Editing a minibinder against a nucleotidyl transferase domain

The target is a polymerase nucleotidyl transferase domain-containing protein from unclassified Chloroflexota, possibly just one domain of it.

Target: MGEKGIRIRDIEHLKELLCGSPVAIKTAFLFGSRARGDYLEESDWDIMIISPEFANISFPDRATIFLRKIPLRRVELLCYTEKEFEERIGEIGIVAEATKGKRLV

Starting binder: MKYTFEEIVEKAKELAEERNKNYEPDVEIKFYVTRDGDMVILSAEAPEFMFSKYFPNDYDLDYAEDRAFEFLDEVLEDYEITNGNIRVIPREQ

Predicted structure:
Amino acid sequence: MGEKGIRIRDIEHLKELLCGSPVAIKTAFLFGSRARGDYLEESDWDIMIISPEFANISFPDRATIFLRKIPLRRVELLCYTEKEFEERIGEIGIVAEATKGKRLV
Amino acid sequence: MKYTFEEIVEKAKELAEERNKNYEPDVEIKFYVTRDGDMVILSAEAPEFMFSKYFPNDYDLDYAEDRAFEFLDEVLEDYEITNGNIRVIPREQ
Repeated sequence: MGEKGIRIRDIEHLKELLCGSPVAIKTAFLFGSRARGDYLEESDWDIMIISPEFANISFPDRATIFLRKIPLRRVELLCYTEKEFEERIGEIGIVAEATKGKRLV
Repeated sequence: MKYTFEEIVEKAKELAEERNKNYEPDVEIKFYVTRDGDMVILSAEAPEFMFSKYFPNDYDLDYAEDRAFEFLDEVLEDYEITNGNIRVIPREQ
């Protein structure tokens, strides 16, 4: 039985997938264990995506829409507009930590 | 082993209730359990944070929920929220 969705092989593969994305991506970051290098093979890929296309999409629908177009497996997605990102970058929290990771786009 | 959407929702409510015990909450956290075809997507939202944890429906439910709540606890610590009252909201697309 085959698995559904796309398994990310490594960071370069992830960059290629995001570069070809039908969702417009302003910028994106990899964070968490995959960015630090202390991951397990079963570890999730922690990805923050900033896109203007999220502006008129309620929060719980953003990842659904993204995954329908790019069905990535084993991901944790933070899906923000640029405004939401800018509002949070100056605060202590997950957004600031994500920008310390690896830029994907 | 796949689970039905109703089983996933019921498990999420059980975990939320266990998490919510014994504390008066600082903030209400909406925990969305969204069905999209064969995919179930777990998301959490509060006034000061938004994050999502996304799993295809081929994950073990207990693993997926443990990871989602672990991630939620990390976010609560980052925002200095000591307790959250988690309200599970099932959604179908």

All structures here are computed models, and the binding outcomes drawn from them are predictions, not measurements.

Q: Binder strand residues I41 and F51 rest on target T64 and L78, respectively. What follows from I to V at position 41 and F to L at position 51?

A: The variant ranks about level with the starting design, which remains the current lead. Both smaller side chains only graze their partners, suggesting that tight packing here is dispensable.

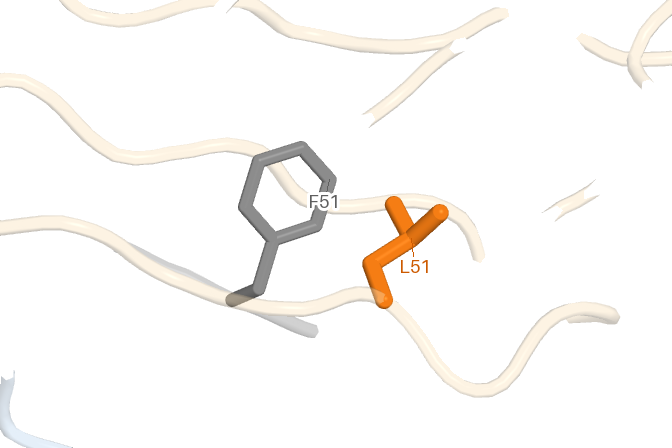
F to L at position 51, with the old binder overlaid on the new pose, old side chain gray and new orange; no target residue (blue elsewhere) is close enough to draw. Only one of the repeated predictions is pictured each time, with dashes for its possible hydrogen bonds; the discussion ignores those that don't recur across predictions.

Q: Binder F51 meets target L78, and loop residue Y59 meets target R74. How do F to I at position 51 and Y to K at position 59 fare?

A: The ranking hardly moves, and neither is kept. I51 still covers L78, apparently without needing a ring, while K59 leaves R74 and skims target E3.

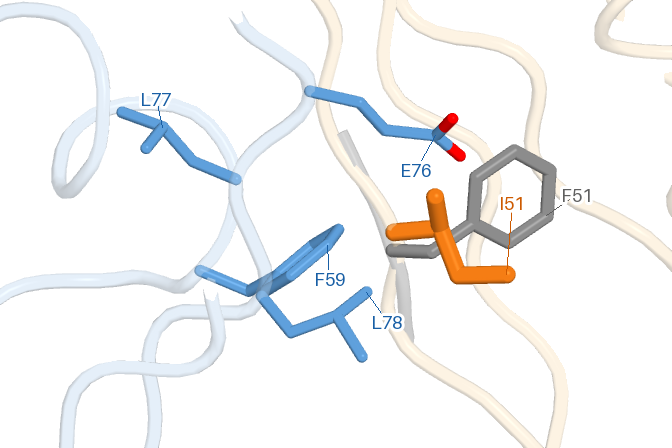
F to I at position 51, with target F59, E76, L77 and L78.

Q: Binder strand residue A44 lightly touches target F59. What does A to M at position 44 do?

A: It is computed to be favorable and joins the current lead. Methionine makes only the same light touch, and binder M50 loses target E84, so the contacts leave the gain unexplained.

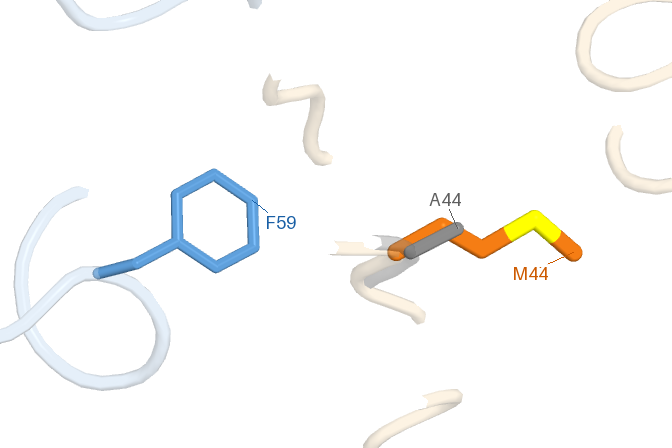
A to M at position 44, beside target F59.

Q: Binder Y54, on a strand, lies against target L67 and R73, while helix residue D78 brushes target I92. What about Y to S at position 54 and D to A at position 78?

A: This variant ranks higher, and both edits carry forward. S54 sits lightly by target L67, L72, R74 and V75. A78 nestles against target G93 and I94, with a backbone hydrogen bond to G93, and binder S43 gains target P60. Shedding bulk and charge may allow a closer approach, though neither edit is isolated.

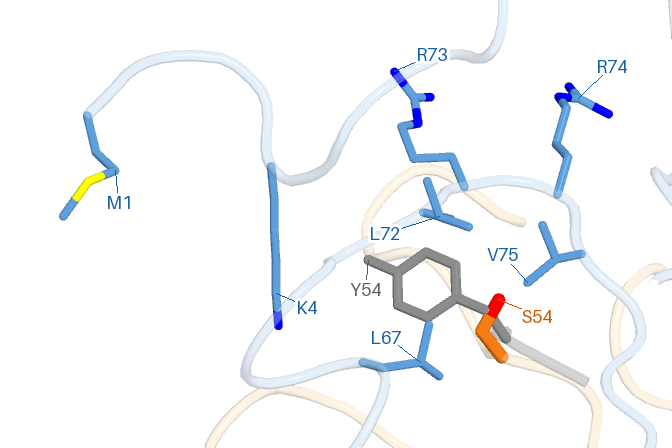
Y to S at position 54, with target L67 and L72 through V75.

Q: Binder loop residue N57 has no lasting target contact, and helix residue V75 touches target I94. How do N to D at position 57 and V to Y at position 75 compare?

A: Together they rank lower and are dropped. D57 finds no partner, Y75 stays on I94, and binder S43 loses target P60, hinting at a shifted fit.

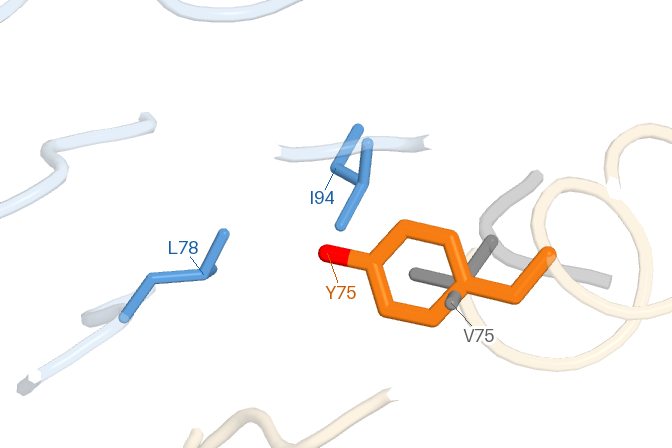
V to Y at position 75, with target L78 and I94.

Q: What happens with only N to D at position 57, the binder residue without a regular partner?

A: The edit is computed to be unfavorable. D57 remains unpaired, binder E74 nears the similarly negative target E76, and binder S43 and Y79 lose target P60 and G93. The cost seems indirect.

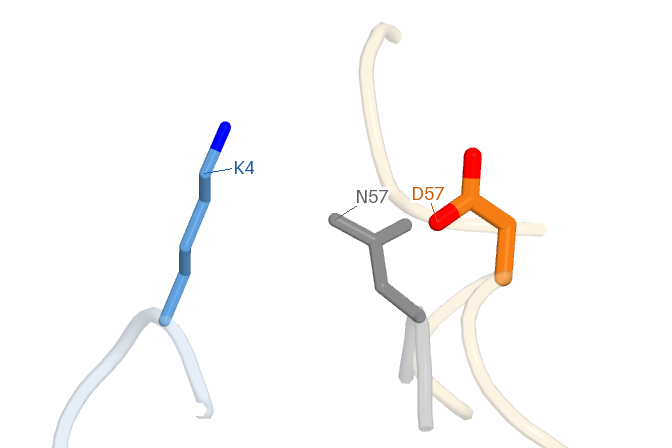
N to D at position 57, near target K4.

Q: And V to Y at position 75 alone, replacing the valine against target I94?

A: It falls below the current lead. Y75 keeps I94 and hydrogen-bonds to target E76, but binder K53 loses its salt bridge to E76, and S43 again loses target P60. These losses may outweigh the new bond.

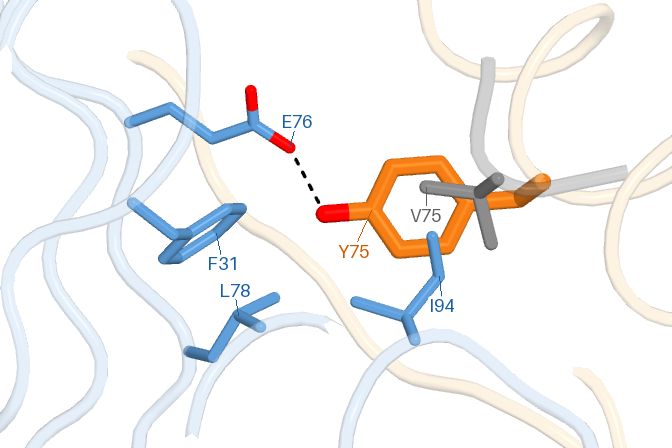
V to Y at position 75, with target F31, E76, L78 and I94.

Q: Binder M44 grazes target F59, and V75 contacts target I94. What if M to A at position 44 accompanies V to Y at position 75?

A: The pair ranks lower, so the current lead stands. A44 still grazes F59, while Y75 bonds to target E76 and covers L78 and I94. Binder S43 loses target P60, but the contacts offer no clear explanation.

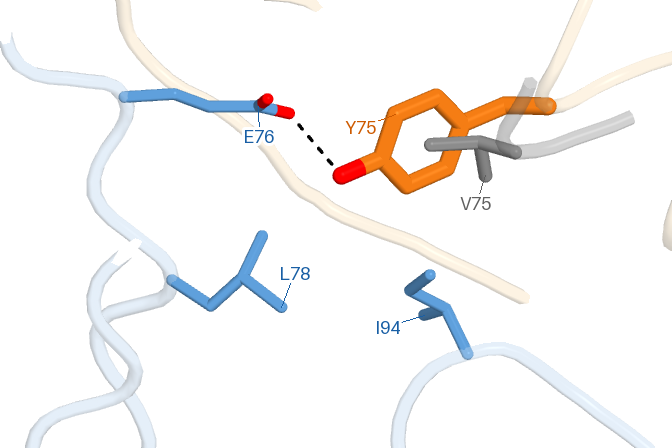
V to Y at position 75, beside target E76, L78 and I94.

Q: Binder S54 brushes target L67, L72, R74 and V75, and loop residue D58 forms a salt bridge with target R73. What comes of S to L at position 54 and D to N at position 58?

A: The combination is computed to be unfavorable. L54 lands on target A63, neutral N58 loses the bridge, and binder M50 parts from target Y80. Added bulk or lost charge may displace the strand.

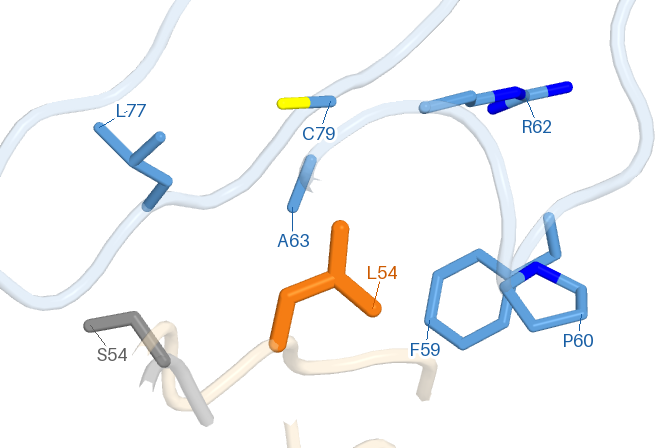
S to L at position 54, old binder overlaid on the new pose, with target F59, R62, A63 and L77.

Q: Binder strand residue K53 forms salt bridges with target D44 and E76, and A78 meets target G93 and I94. What about K to F at position 53 and A to M at position 78?

A: The result is essentially a tie, and neither is adopted. F53 rests on E76 without the bridges, while M78 loses the backbone bond to G93 but reaches target E97. Added packing may offset the lost polar contacts.

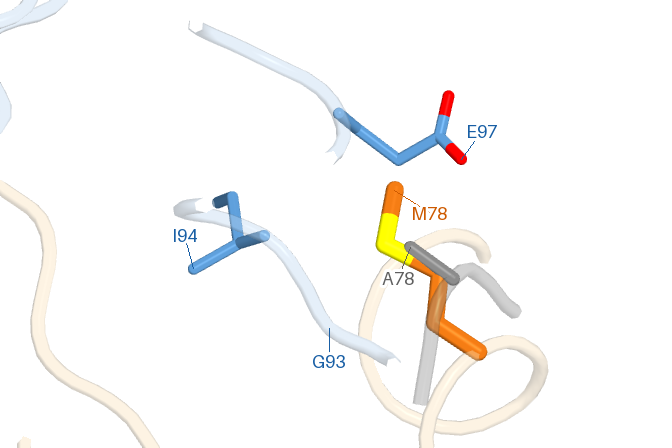
A to M at position 78, with target G93, I94 and E97.

Q: Binder loop residue E48 skims target R88, and K53 pairs with target D44 and E76. How do E to R at position 48 and K to R at position 53 fare?

A: They rank far lower. R53 bridges only to E76, and R48 lies near target R88, E91 and I92. Since the F53 variant tolerated losing both bridges, repulsion between R48 and R88 is a plausible cause.

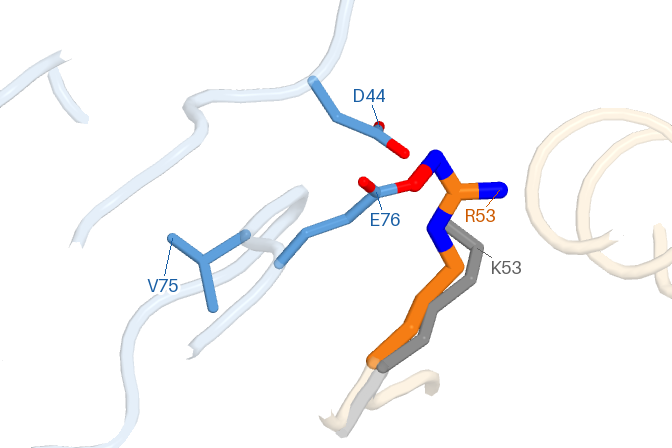
K to R at position 53, with target D44, V75 and E76.

Q: Binder K53 pairs with target D44 and E76, while N57 lacks a partner. What follows from K to Y at position 53 and N to D at position 57?

A: The variant ranks higher and becomes the current lead. Y53 hydrogen-bonds to D44 and lies along target R74, V75 and E76, and D57 forms a salt bridge with target K4. Because D57 alone was unfavorable, tyrosine probably supplies the gain or enables that pairing.

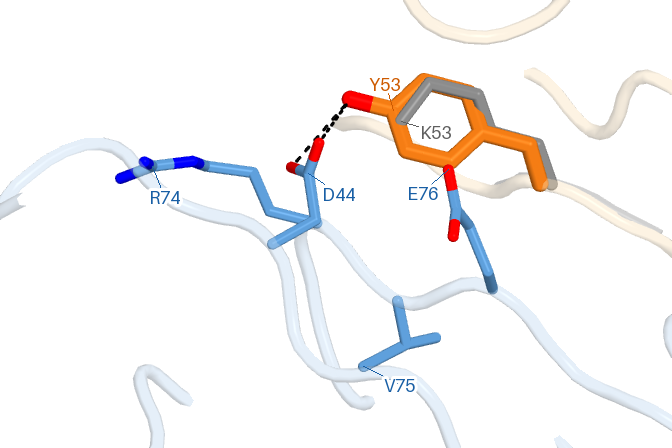
K to Y at position 53, with target D44, R74, V75 and E76.

Q: Binder strand residue Y32 sits on target P60. Binder M50 touches target F59 and Y80, hydrogen-bonding to Y80 through the backbone. What do Y to F at position 32 and M to I at position 50 do?

A: They are computed to be strongly unfavorable. Both positions keep their partners, although binder S54 loses a backbone bond with target R74. The missing hydroxyl or isoleucine's branching could matter, but the contacts cannot say which.

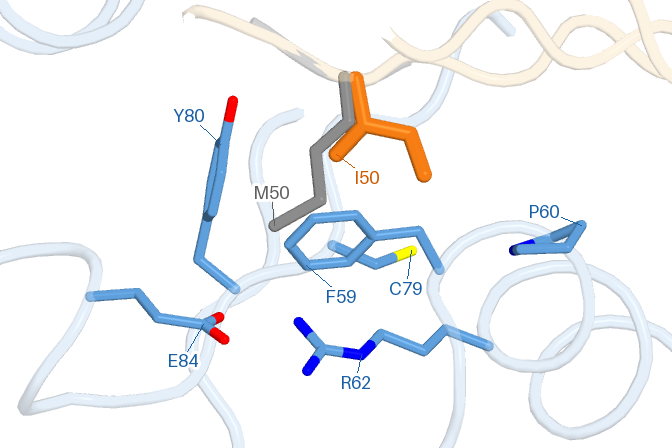
M to I at position 50, with target F59, P60, Y80 and E84.

Q: Binder strand residues F31 and R35 make no consistent target contact. What about F to I at position 31 and R to L at position 35?

A: The pair ranks higher and is kept. Neither new residue engages the target, but binder M39 gains target L67, and S54 adds hydrogen bonds to the backbone of target R74 and V75. The binder's sheet may be settling differently.

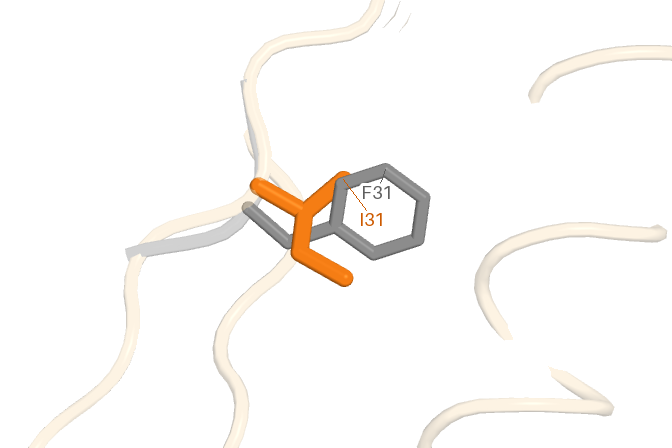
F to I at position 31, with no target residue close enough to draw.

Q: Binder Y32 contacts target P60, and strand residue S43 contacts target F59 and P60. How do Y to M at position 32 and S to T at position 43 compare?

A: They rank far below the current lead, and no reliable binding arrangement emerges. Losing the ring or crowding position 43 might disrupt this hydrophobic patch, but that is uncertain.

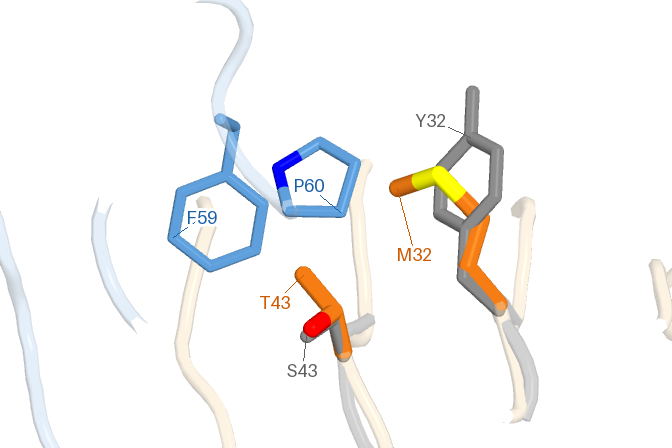
Y to M at position 32 and S to T at position 43, overlaid on the earlier design's pose, with target F59 and P60.

Q: Binder V75 touches target I94, and terminal Q93 brushes target D61 and R68. What comes of V to G at position 75 and Q to K at position 93?

A: The variant is computed to be much less favorable. K93 gains a salt bridge to D61, but G75 loses I94, and binder S54 loses bonds to target R74. Glycine removes packing and tends to destabilize helices, making it the likelier cause.

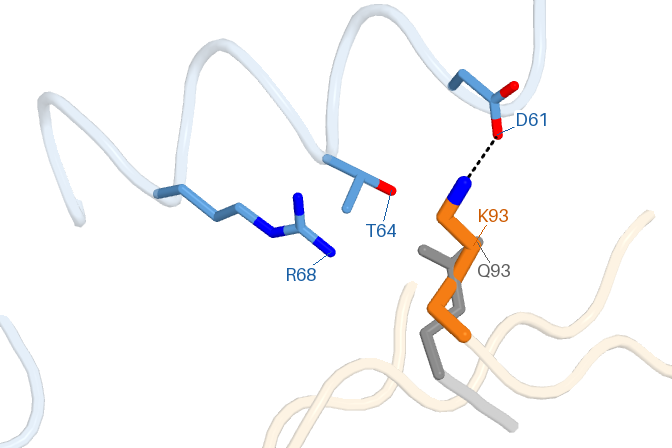
Q to K at position 93, with target D61, T64 and R68.

Q: Binder M44 still grazes target F59, and V75 meets target I94. How do M to A at position 44 and V to Y at position 75 fare in the current lead?

A: This time they rank higher, and both are kept. A44 grazes F59, Y75 holds I94 and hydrogen-bonds to target E76, and binder F51 and F71 gain target E76 and D44, respectively. The intervening edits evidently matter; perhaps removing binder K53 leaves E76 freer to accept Y75.

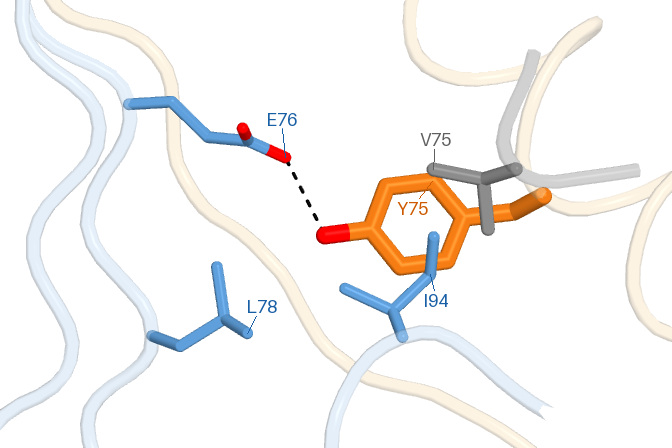
V to Y at position 75, with target E76, L78 and I94.

Q: Binder strand residue S52 shares a backbone hydrogen bond with target L77, while D58 now has no stable partner. What about S to E at position 52 and D to P at position 58?

A: The ranking drops sharply. E52 loses that bond and meets target F59, P58 stays unpaired, and binder P47 loses its backbone bond to target R88. Glutamate may disturb the strand pairing, or proline may distort the loop.

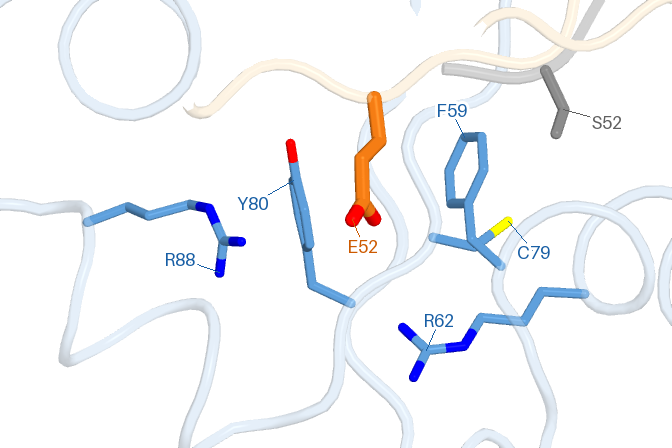
S to E at position 52, old binder overlaid on the new pose, with target F59, R62, Y80 and R88.

The best design ranks far above the start and has a confidently predicted interface. It carries I31, L35, Y53, S54, D57, Y75 and A78, with position 44 back to alanine.

Final binder: MKYTFEEIVEKAKELAEERNKNYEPDVEIKIYVTLDGDMVILSAEAPEFMFSYSFPDDYDLDYAEDRAFEFLDEYLEAYEITNGNIRVIPREQ

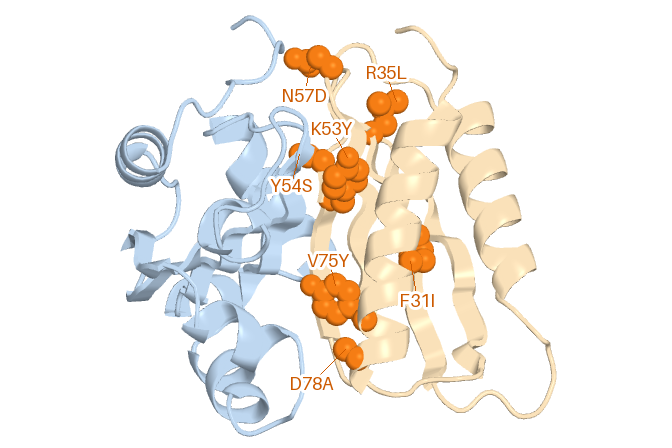
The final complex, target pale blue and binder pale orange, with side chains that differ from the start as orange spheres.

The predictions favor a binder strand, positions 50 to 54, hydrogen-bonded along the target's backbone at R74, V75, L77 and Y80. Small serines suit 52 and 54, methionine suits 50, and 51 accepts several hydrophobic residues. Around target D44 and E76, the favored arrangement has binder Y53 and Y75 donating hydrogen bonds, supported by F71 and R67. Y75 also covers target I94.

Binder Y32 and S43 meet the target's F59 and P60 patch, while M39 and I41 supply hydrophobic packing against target L67. Salt bridges join binder D36, D57 and R91 to target R68, R73 and D61, respectively.

The predictions discourage bulk at 52 or 54, positive charge at 48, glycine at 75, proline at 58, and replacing Y32, S43 or M50, although each warning comes from paired edits. D57 and Y75 each rank lower when introduced alone into an earlier lead, so their predicted value depends on the rest of the binder.